Interviewer: The target is tryptophan 2,3-dioxygenase from Cytophagales: MRTEKQHQLTEVHLLHRIWRNELELSLQEVNFWEDLLGTLGEGLEPGATDADTWRVEIDRLHHFRRLSTRLLSDTQIVDGEVADGVLKGHVLDRDTRLDHQYLRKEMDSFHAEFRAFKTEIRQYMVAQPTF

The starting antibody Fv, numbered sequentially along each chain, is: VH: EVQLVESGGGLVQPGGSLRLSCAASGFTLSGKFIHWVRQSPGKGLEWVARIYPKSGDTRYADSVKGRFTISADTSKNTAYLQMNSLRAEDTAIYYCSRATRDGRYAMEYWGQGTLVTVSS VL: DIQMTQSPILLSASVGDRVTITCRASQDISNYLAWYQQRTNGSPRLLIYSATKLQSGVPSRFSGSRSGTDFTLTISSLQPEDEADYYCQQLLSYPWTFGAGTKVEIK

The predicted pose of the binder on its target:
């Protein structure tokens, strides 16, 4: 049966697969919101207040695209380090544990920020006369 | 001790070619991101290219795409920058760098730099 | 591309002064910002990563902070060896971009 250290490696590798799936989903959600915002933006007059608020939302959406893309790359790199440790039959080395801890903090922050953004953008869209 | 040593700089005419080397010691090149950054009086610090030797994945600045090729030979623990079709604006000190593991690719280790001068 | 606008270009201060250097990103970069020091004839040296975290071996008089897209490097009490050029860099997305630099001189 698995040792405590083998359980830790399995859990870390599973978390990385979960985070990869979540980030890929986030990118699909960004595509969905970009399509909706694009349709809304077609009728806005440049310089009007509603065009300015629309610009704020689109800029934040593009930020989440960049952040999701960055975190997906980081997750793939750290998971590659975990896979190397498993093949050598050893525990996670110190550097890989530090990389994982950093990535966990970034993912926690991402989840909180993206959830808040999705709440904001739903409220923005419901307030629009033509949605 | 982590060290990066660049070599291969020199004077070259426009349209010419040079190959820069970045010899790494104190760590294994595989599994690390290696970057080239250049510095010139007119443009300051400019990121040029990077490679992840384990996968062979590369990225380039638009100003060098199609002209420069970054590569690595893990058996020699050395990264390279092949520079073709050189232009006057490529004149700079070229640094190679390795990113920190816990700094999410902030450039912790830098070589001493090698000067490339492109002039008629 | 994300542009990094750094100010001031030149800063003259006395030993013991509190010095601040500002860097503004043209887009949100979260905490993906680094600060570098480059002394005359030297290579860049990492000071701050992740906007606020002090690199190992860097004196505690250096600190970084973030307010939105505005980032600040602070030297709490300037020392003679701090005379150098300072650069910020965003690391959220390629191409990675640097500020134009700030030269810090001792009066």
């Amino acid at each position: 049966m698995r040792t405590e250290k083998q359980h830790q490696l399995t859990e870390v590798h599973l978390l990385h697969r979960i985070w990869r799936n979540e980030l890929e989903l986030s990118l699909q959600e960004v595509n969905f919101w970009e399509d909706l915002l694009g349709t809304l933006g077609e009728g806005l007059e440049p310089g009007a207040t509603d065009a300015d608020t629309w610009r704020v939302e689109i800029d934040r959406l593009h930020h989440f695209r960049r952040l999701s893309t960055r975190l997906l790359s980081d997750t793939q790199i750290v998971d590659g380090e975990v896979a190397d440790g498993v093949l050598k039959g050893h525990v996670l080395d110190r550097d890989t544990r530090l990389d994982h801890q950093y990535l966990r903090k970034e993912m926690d922050s991402f989840h909180a920020e993206f959830r808040a953004f999705k709440t904001e953008i739903r409220q923005y869209m419901v307030a629009q006369p033509t949605f | 001790e982590v060290q990066l040593v660049e070599s291969g700089g020199g004077l070259v005419q426009p349209g010419g070619s040079l190959r820069l080397s970045c010899a790494a010691s104190g760590f294994t090149l595989s599994g690390k991101f290696i970057h080239w950054v250049r510095q010139s009086p007119g443009k300051g610090l400019e990121w040029v290219a990077r490679i992840y030797p384990k996968s062979g994945d590369t990225r380039y600045a638009d100003s060098v795409k199609g002209r420069f090729t970054i590569s690595a030979d893990t058996s020699k623990n050395t990264a390279y920058l092949q520079m073709n079709s050189l232009r006057a604006e490529d004149t700079a000190i070229y640094y190679c760098s390795r990113a920190t593991r816990d700094g999410r690719y902030a450039m912790e280790y830098w070589g001493q730099g090698t000067l490339v001068t492109v002039s008629s | 591309d994300i542009q990094m606008t750094q100010s001031p270009i030149l800063l003259s201060a006395s030993v013991g002064d509190r010095v601040t250097i500002t860097c503004r990103a043209s887009q949100d970069i979260s905490n993906y910002l680094a600060w570098y020091q480059q002394r005359t004839n030297g290579s860049p040296r990492l000071l701050i990563y992740s906007a606020t975290k002090l690199q190992s071996g860097v004196p505690s008089r250096f600190s970084g902070s973030r307010s939105g897209t505005d980032f600040t490097l602070t030297i709490s009490s300037l020392q003679p060896e701090d005379e150098a050029d300072y650069y910020c860099q965003q690391l959220l997305s390629y191409p990675w971009t640097f500020g134009a630099g700030t030269k810090v001189e001792i009066k």

How does it sit?

Designer: It lies across a helical surface. The light-chain loops cover target H63, R66, L67 and R70, while heavy-chain F33 rests on target I77 and heavy-chain R101 forms salt bridges with target E81, D95 and D99. All structures and outcomes here are predicted by a model, with no binding measured.

Interviewer: Heavy-chain D102, in CDR-H3, only grazes target D99. What does D102→V do?

Designer: The modelled interface improves, and this becomes the working design. Valine nestles against target D74, V78, D99 and L103. Removing a negative charge near target aspartates probably eases repulsion while adding nonpolar contact.

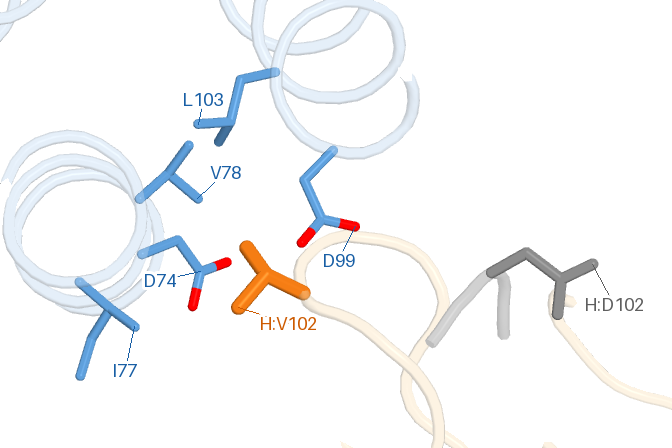
Heavy-chain D102→V by target D74, I77, V78, D99 and L103, with the old binder overlaid on the new pose, the old side chain gray, the new one orange and target residues blue. In every panel, a dashed line is a polar contact in that particular model; a bond that most other predictions lack is treated as absent in the text.

Interviewer: Light-chain Y32, in CDR-L1, leans on target R70 and hydrogen-bonds to E106. What about Y32→F?

Designer: The candidate ranks about level, so tyrosine stays. Phenylalanine loses the hydrogen bond but lies against target L67 and R70, suggesting that the ring matters more than the hydroxyl.

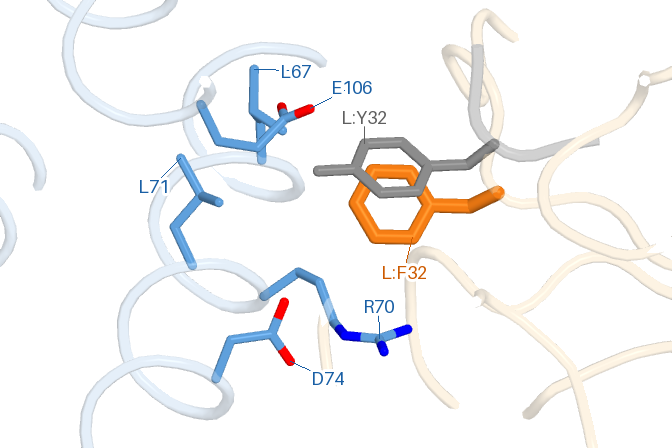
Light-chain Y32→F with target L67, R70, L71, D74 and E106.

Interviewer: Light-chain L92, in CDR-L3, sits against target R66, L67 and R70. How does L92→Q fare?

Designer: It is a far poorer predicted binder. The model cannot place the antibody reliably, so there are no new contacts to read. A polar amide may be ill suited to a patch made of leucine and the hydrocarbon stems of arginines.

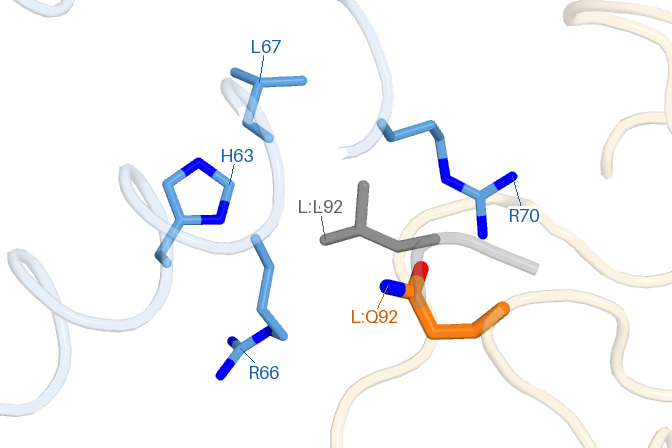
Light-chain L92→Q with target H63, R66, L67 and R70.

Interviewer: Light-chain W96, in the same loop, has no consistent contact with the target. And W96→Y?

Designer: That substitution is computed to be favorable and joins the working design. Tyrosine just brushes target R70, too little to explain the gain. Shedding the bulky indole may help the loops settle.

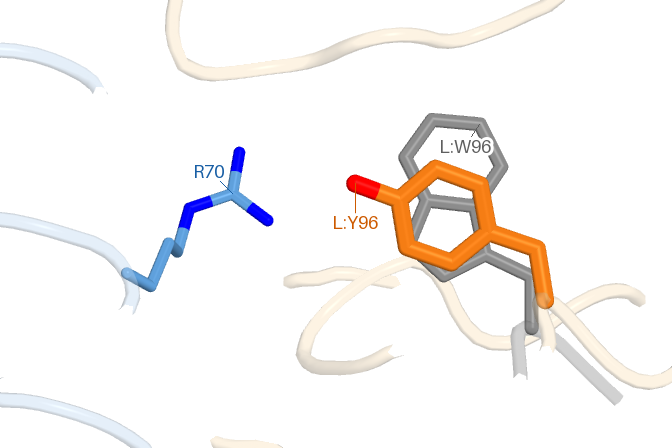
Light-chain W96→Y with target R70.

Interviewer: Now take heavy-chain Y105→P and E108→D with light-chain I29→V. Y105 lies against target R70 and hydrogen-bonds to D74, while the others make no lasting target contact.

Designer: This candidate ranks higher, and all three carry forward. Proline only skims target R70, and the other two remain out of contact. Heavy-chain R101 gains a salt bridge to target D95, while heavy-chain K54 loses one to target E81. Proline might stiffen CDR-H3 in a useful shape, but no single substitution can take the credit.

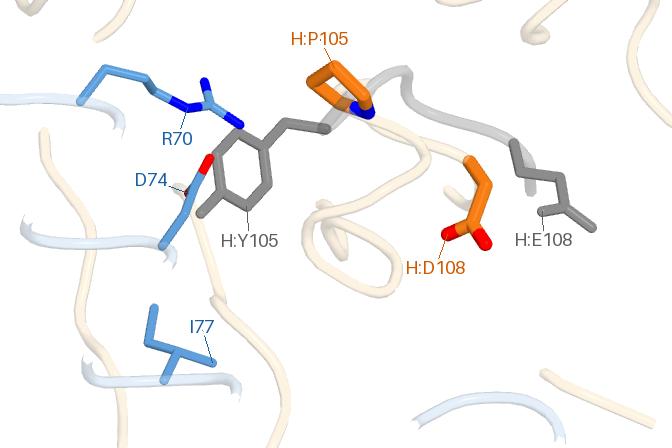
Heavy-chain Y105→P and E108→D with target R70, D74 and I77.

Interviewer: Heavy-chain G103 hydrogen-bonds through its backbone to target D99. What happens with G103→L?

Designer: The modelled interface deteriorates, so glycine stays. Leucine keeps that bond and reaches target L98, but heavy-chain R101 loses its hold on target D95 and L98. The added side chain seems to displace its neighbor.

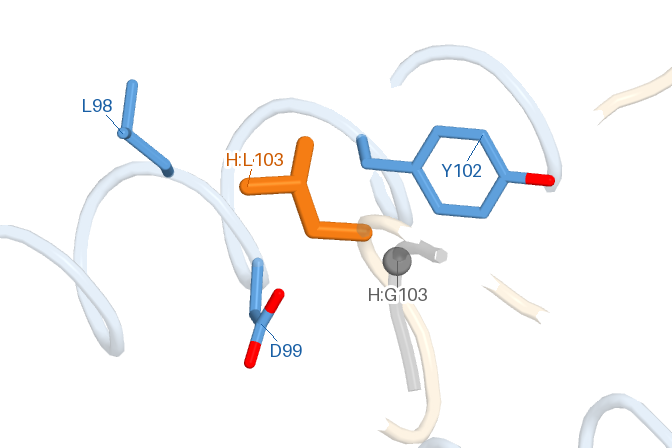
Heavy-chain G103→L with target L98, D99 and Y102.

Interviewer: Consider heavy-chain F33→W and R101→M with light-chain S93→Q. F33 touches target I77, and S93 touches target R66. R101 lies along target L98 and pairs with D95 and D99.

Designer: Together they are predicted to destabilize the complex severely. Tryptophan and glutamine keep the old contacts, but methionine merely grazes target R70, and heavy-chain G103 loses its bond to target D99. The missing salt bridges are the likeliest cause, though this candidate cannot isolate them.

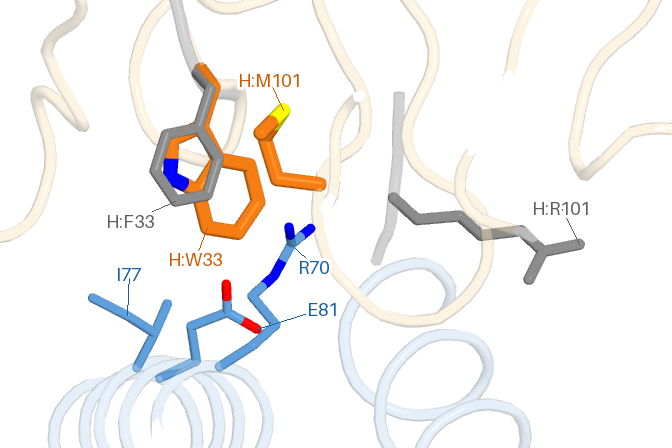
Heavy-chain R101→M and F33→W with target R70, I77 and E81, the old binder overlaid on the new pose.

Interviewer: Light-chain D28, in CDR-L1, rests on target H63 and hydrogen-bonds to it through the backbone. What about D28→H?

Designer: The ranking is essentially unchanged, and aspartate remains. Histidine keeps both contacts and adds a hydrogen bond to target H63. The backbone interaction, available to either residue, may be what counts.

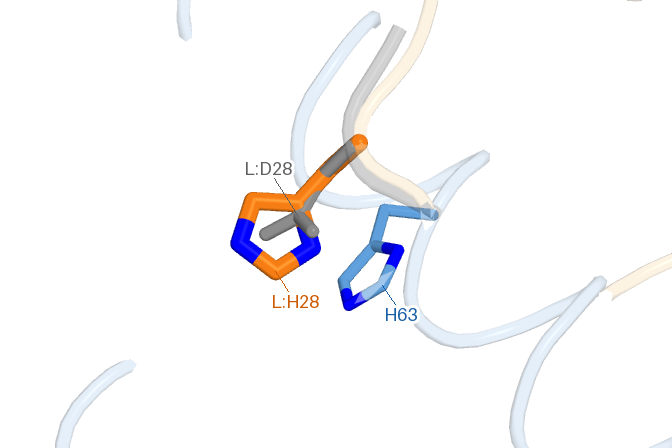
Light-chain D28→H with target H63.

Interviewer: Light-chain Y32 now contacts target R70 and Y102, with hydrogen bonds to Y102 and E106. How does Y32→R do?

Designer: It ranks far lower. Arginine forms a salt bridge with target E106 and still bonds to Y102, but brings positive charge close to R70. Light-chain L92 also loses contact with that arginine. Since phenylalanine is tolerated, this site appears to favor a neutral ring.

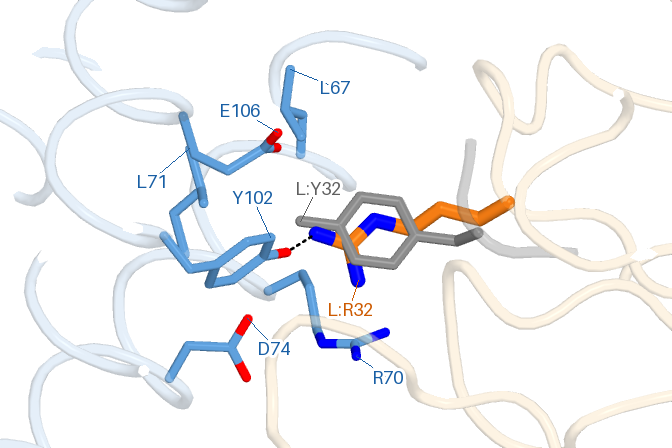
Light-chain Y32→R with target L67, R70, L71, D74, Y102 and E106.

Interviewer: What of heavy-chain F33→L and P105→W with light-chain S93→D? F33 meets target I77, P105 skims target R70, and S93 meets target R66.

Designer: The combination is computed to be unfavorable. Tryptophan lies against target R70 and hydrogen-bonds to D74, and aspartate pairs with target R66, but leucine hardly reaches target I77. Losing that contact or the proline's rigidity could outweigh the additions, but the effects cannot be separated.

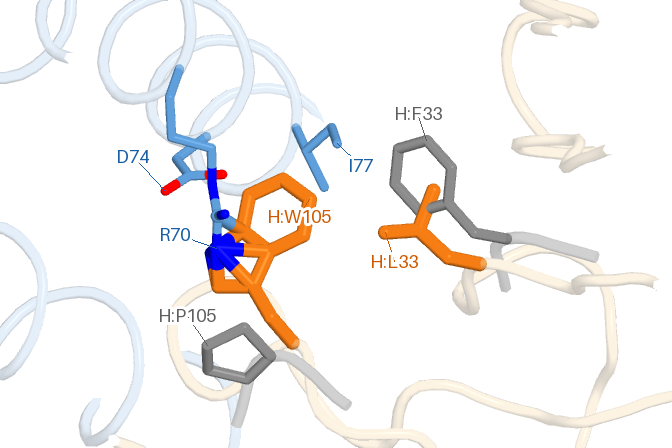
Heavy-chain P105→W and F33→L with target R70, D74 and I77.

Interviewer: Take heavy-chain Y52→D and K54→Y, in CDR-H2, with light-chain L92→W. Y52 brushes target I77, K54 pairs with target D84, and L92 covers target R66, L67 and R70.

Designer: The modelled interface deteriorates sharply. Aspartate still brushes target I77, and the new tyrosine contacts target E81 and trades the D84 salt bridge for a hydrogen bond. Tryptophan covers leucine's patch and adds a backbone bond to target R70. Heavy-chain R101, however, shifts from target D95 and L98 toward E81. Altered charge or extra bulk could be responsible.

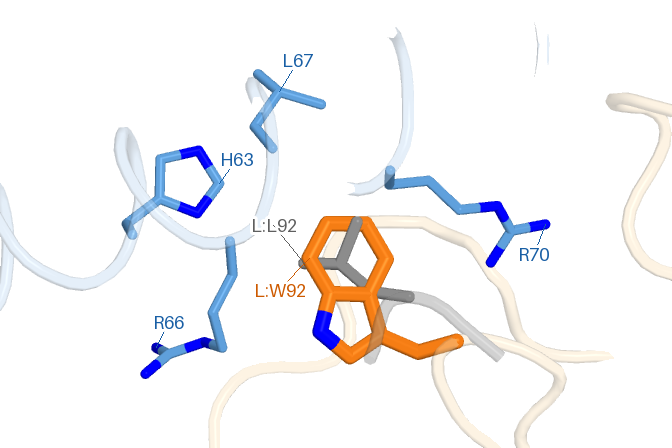
Light-chain L92→W with target H63, R66, L67 and R70.

Interviewer: What about heavy-chain R101→Y alone, replacing the arginine that spans target D95, L98 and D99?

Designer: That gives a poorer predicted binder. Tyrosine touches target D95, but the salt bridges are gone, as is the bond from heavy-chain G103 to target D99. As with methionine, a neutral side chain apparently cannot anchor the loop on this acidic patch.

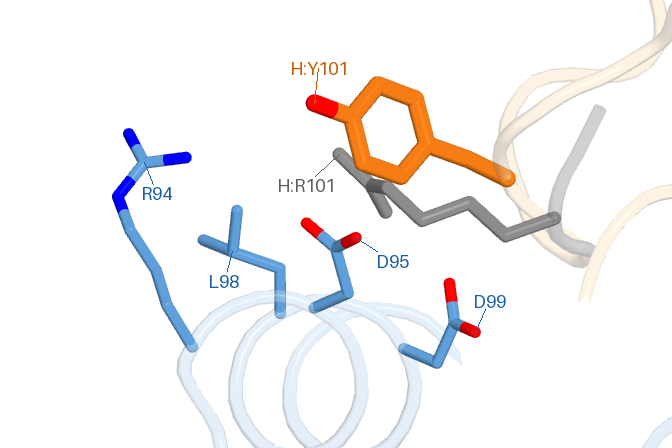
Heavy-chain R101→Y with target R94, D95, L98 and D99.

Interviewer: Light-chain L92 sits against target R66, L67 and R70. How does L92→E fare?

Designer: It is computed to be strongly unfavorable, and no dependable binding position emerges. Glutamate might seem a match for the arginines, but both it and glutamine rank far below leucine, pointing to a need for nonpolar packing.

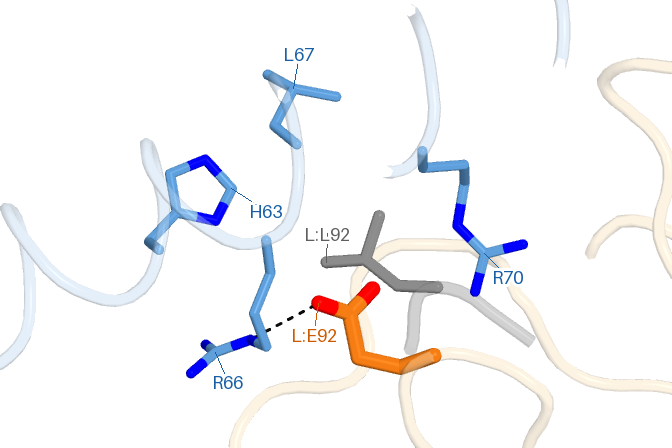
Light-chain L92→E with target H63, R66, L67 and R70.

Interviewer: In the working design, light-chain Y96 hydrogen-bonds to target R70. What does Y96→R do?

Designer: The prediction hardly moves, so tyrosine is kept. Arginine gives up the bond and puts a like charge near target R70. The contacts do not explain why that is tolerated here and apparently costly at light-chain position 32.

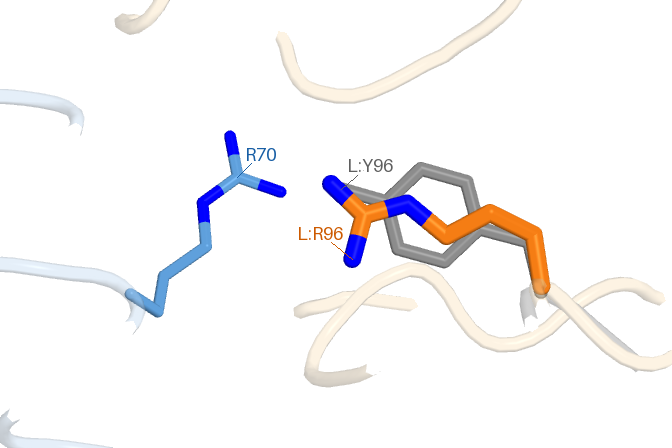
Light-chain Y96→R with target R70.

Interviewer: And heavy-chain Y52→D by itself, where tyrosine lightly touches target I77?

Designer: The candidate ranks lower. Aspartate makes no stable contact, and heavy-chain R101 again leaves target D95 and L98 for E81. The new charge or the missing ring may rearrange the neighboring loop. The drop is smaller than in the combination, suggesting that heavy-chain K54→Y, light-chain L92→W or both add to the cost there.

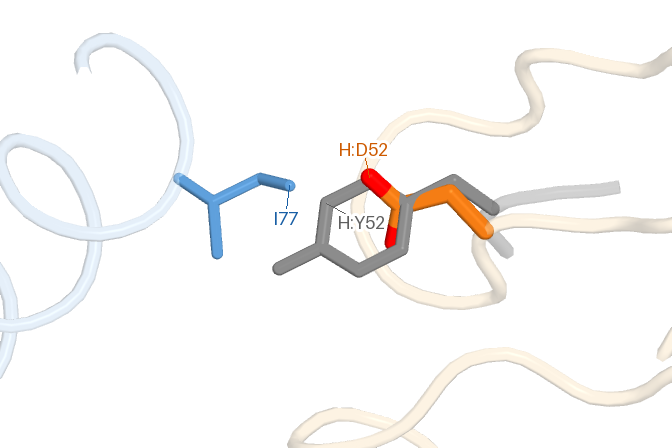
Heavy-chain Y52→D with target I77.

Interviewer: Which design comes out best?

Designer: The one carrying heavy-chain D102→V, Y105→P and E108→D with light-chain I29→V and W96→Y. It ranks far higher than the start, and its interface is predicted with confidence.

Its sequence is: VH: EVQLVESGGGLVQPGGSLRLSCAASGFTLSGKFIHWVRQSPGKGLEWVARIYPKSGDTRYADSVKGRFTISADTSKNTAYLQMNSLRAEDTAIYYCSRATRVGRPAMDYWGQGTLVTVSS VL: DIQMTQSPILLSASVGDRVTITCRASQDVSNYLAWYQQRTNGSPRLLIYSATKLQSGVPSRFSGSRSGTDFTLTISSLQPEDEADYYCQQLLSYPYTFGAGTKVEIK

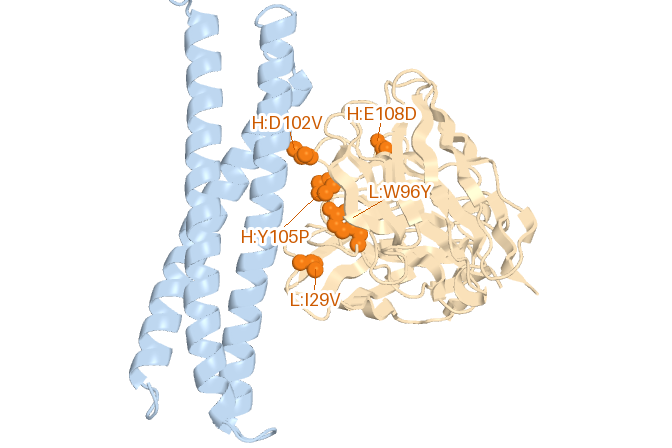
The whole final complex, with the target pale blue, the binder pale orange and side chains that differ from the start as orange spheres.

Interviewer: So what does this target want from a binder?

Designer: On the acidic side, the predictions favor arginine at heavy-chain 101, pairing with target D95 and D99. Next to it they favor a small nonpolar side chain at 102, against target D74, I77, D99 and Y102, and glycine at 103. Heavy-chain F33 on target I77 and heavy-chain K54 by target D84 support that region, although neither is varied alone.

Around target R66, L67 and R70, they favor leucine at light-chain 92 and a neutral aromatic ring at light-chain 32. Light-chain 28 and 96 are more forgiving, though tyrosine outranks tryptophan at 96.

They disfavor glutamine or glutamate at light-chain 92 and arginine at light-chain 32. In the heavy chain, they disfavor aspartate at 52 or 102, a neutral residue at 101 and bulk at 103. An extra hydrogen bond or salt bridge is no guarantee of better predicted binding, especially when the central contacts are disturbed.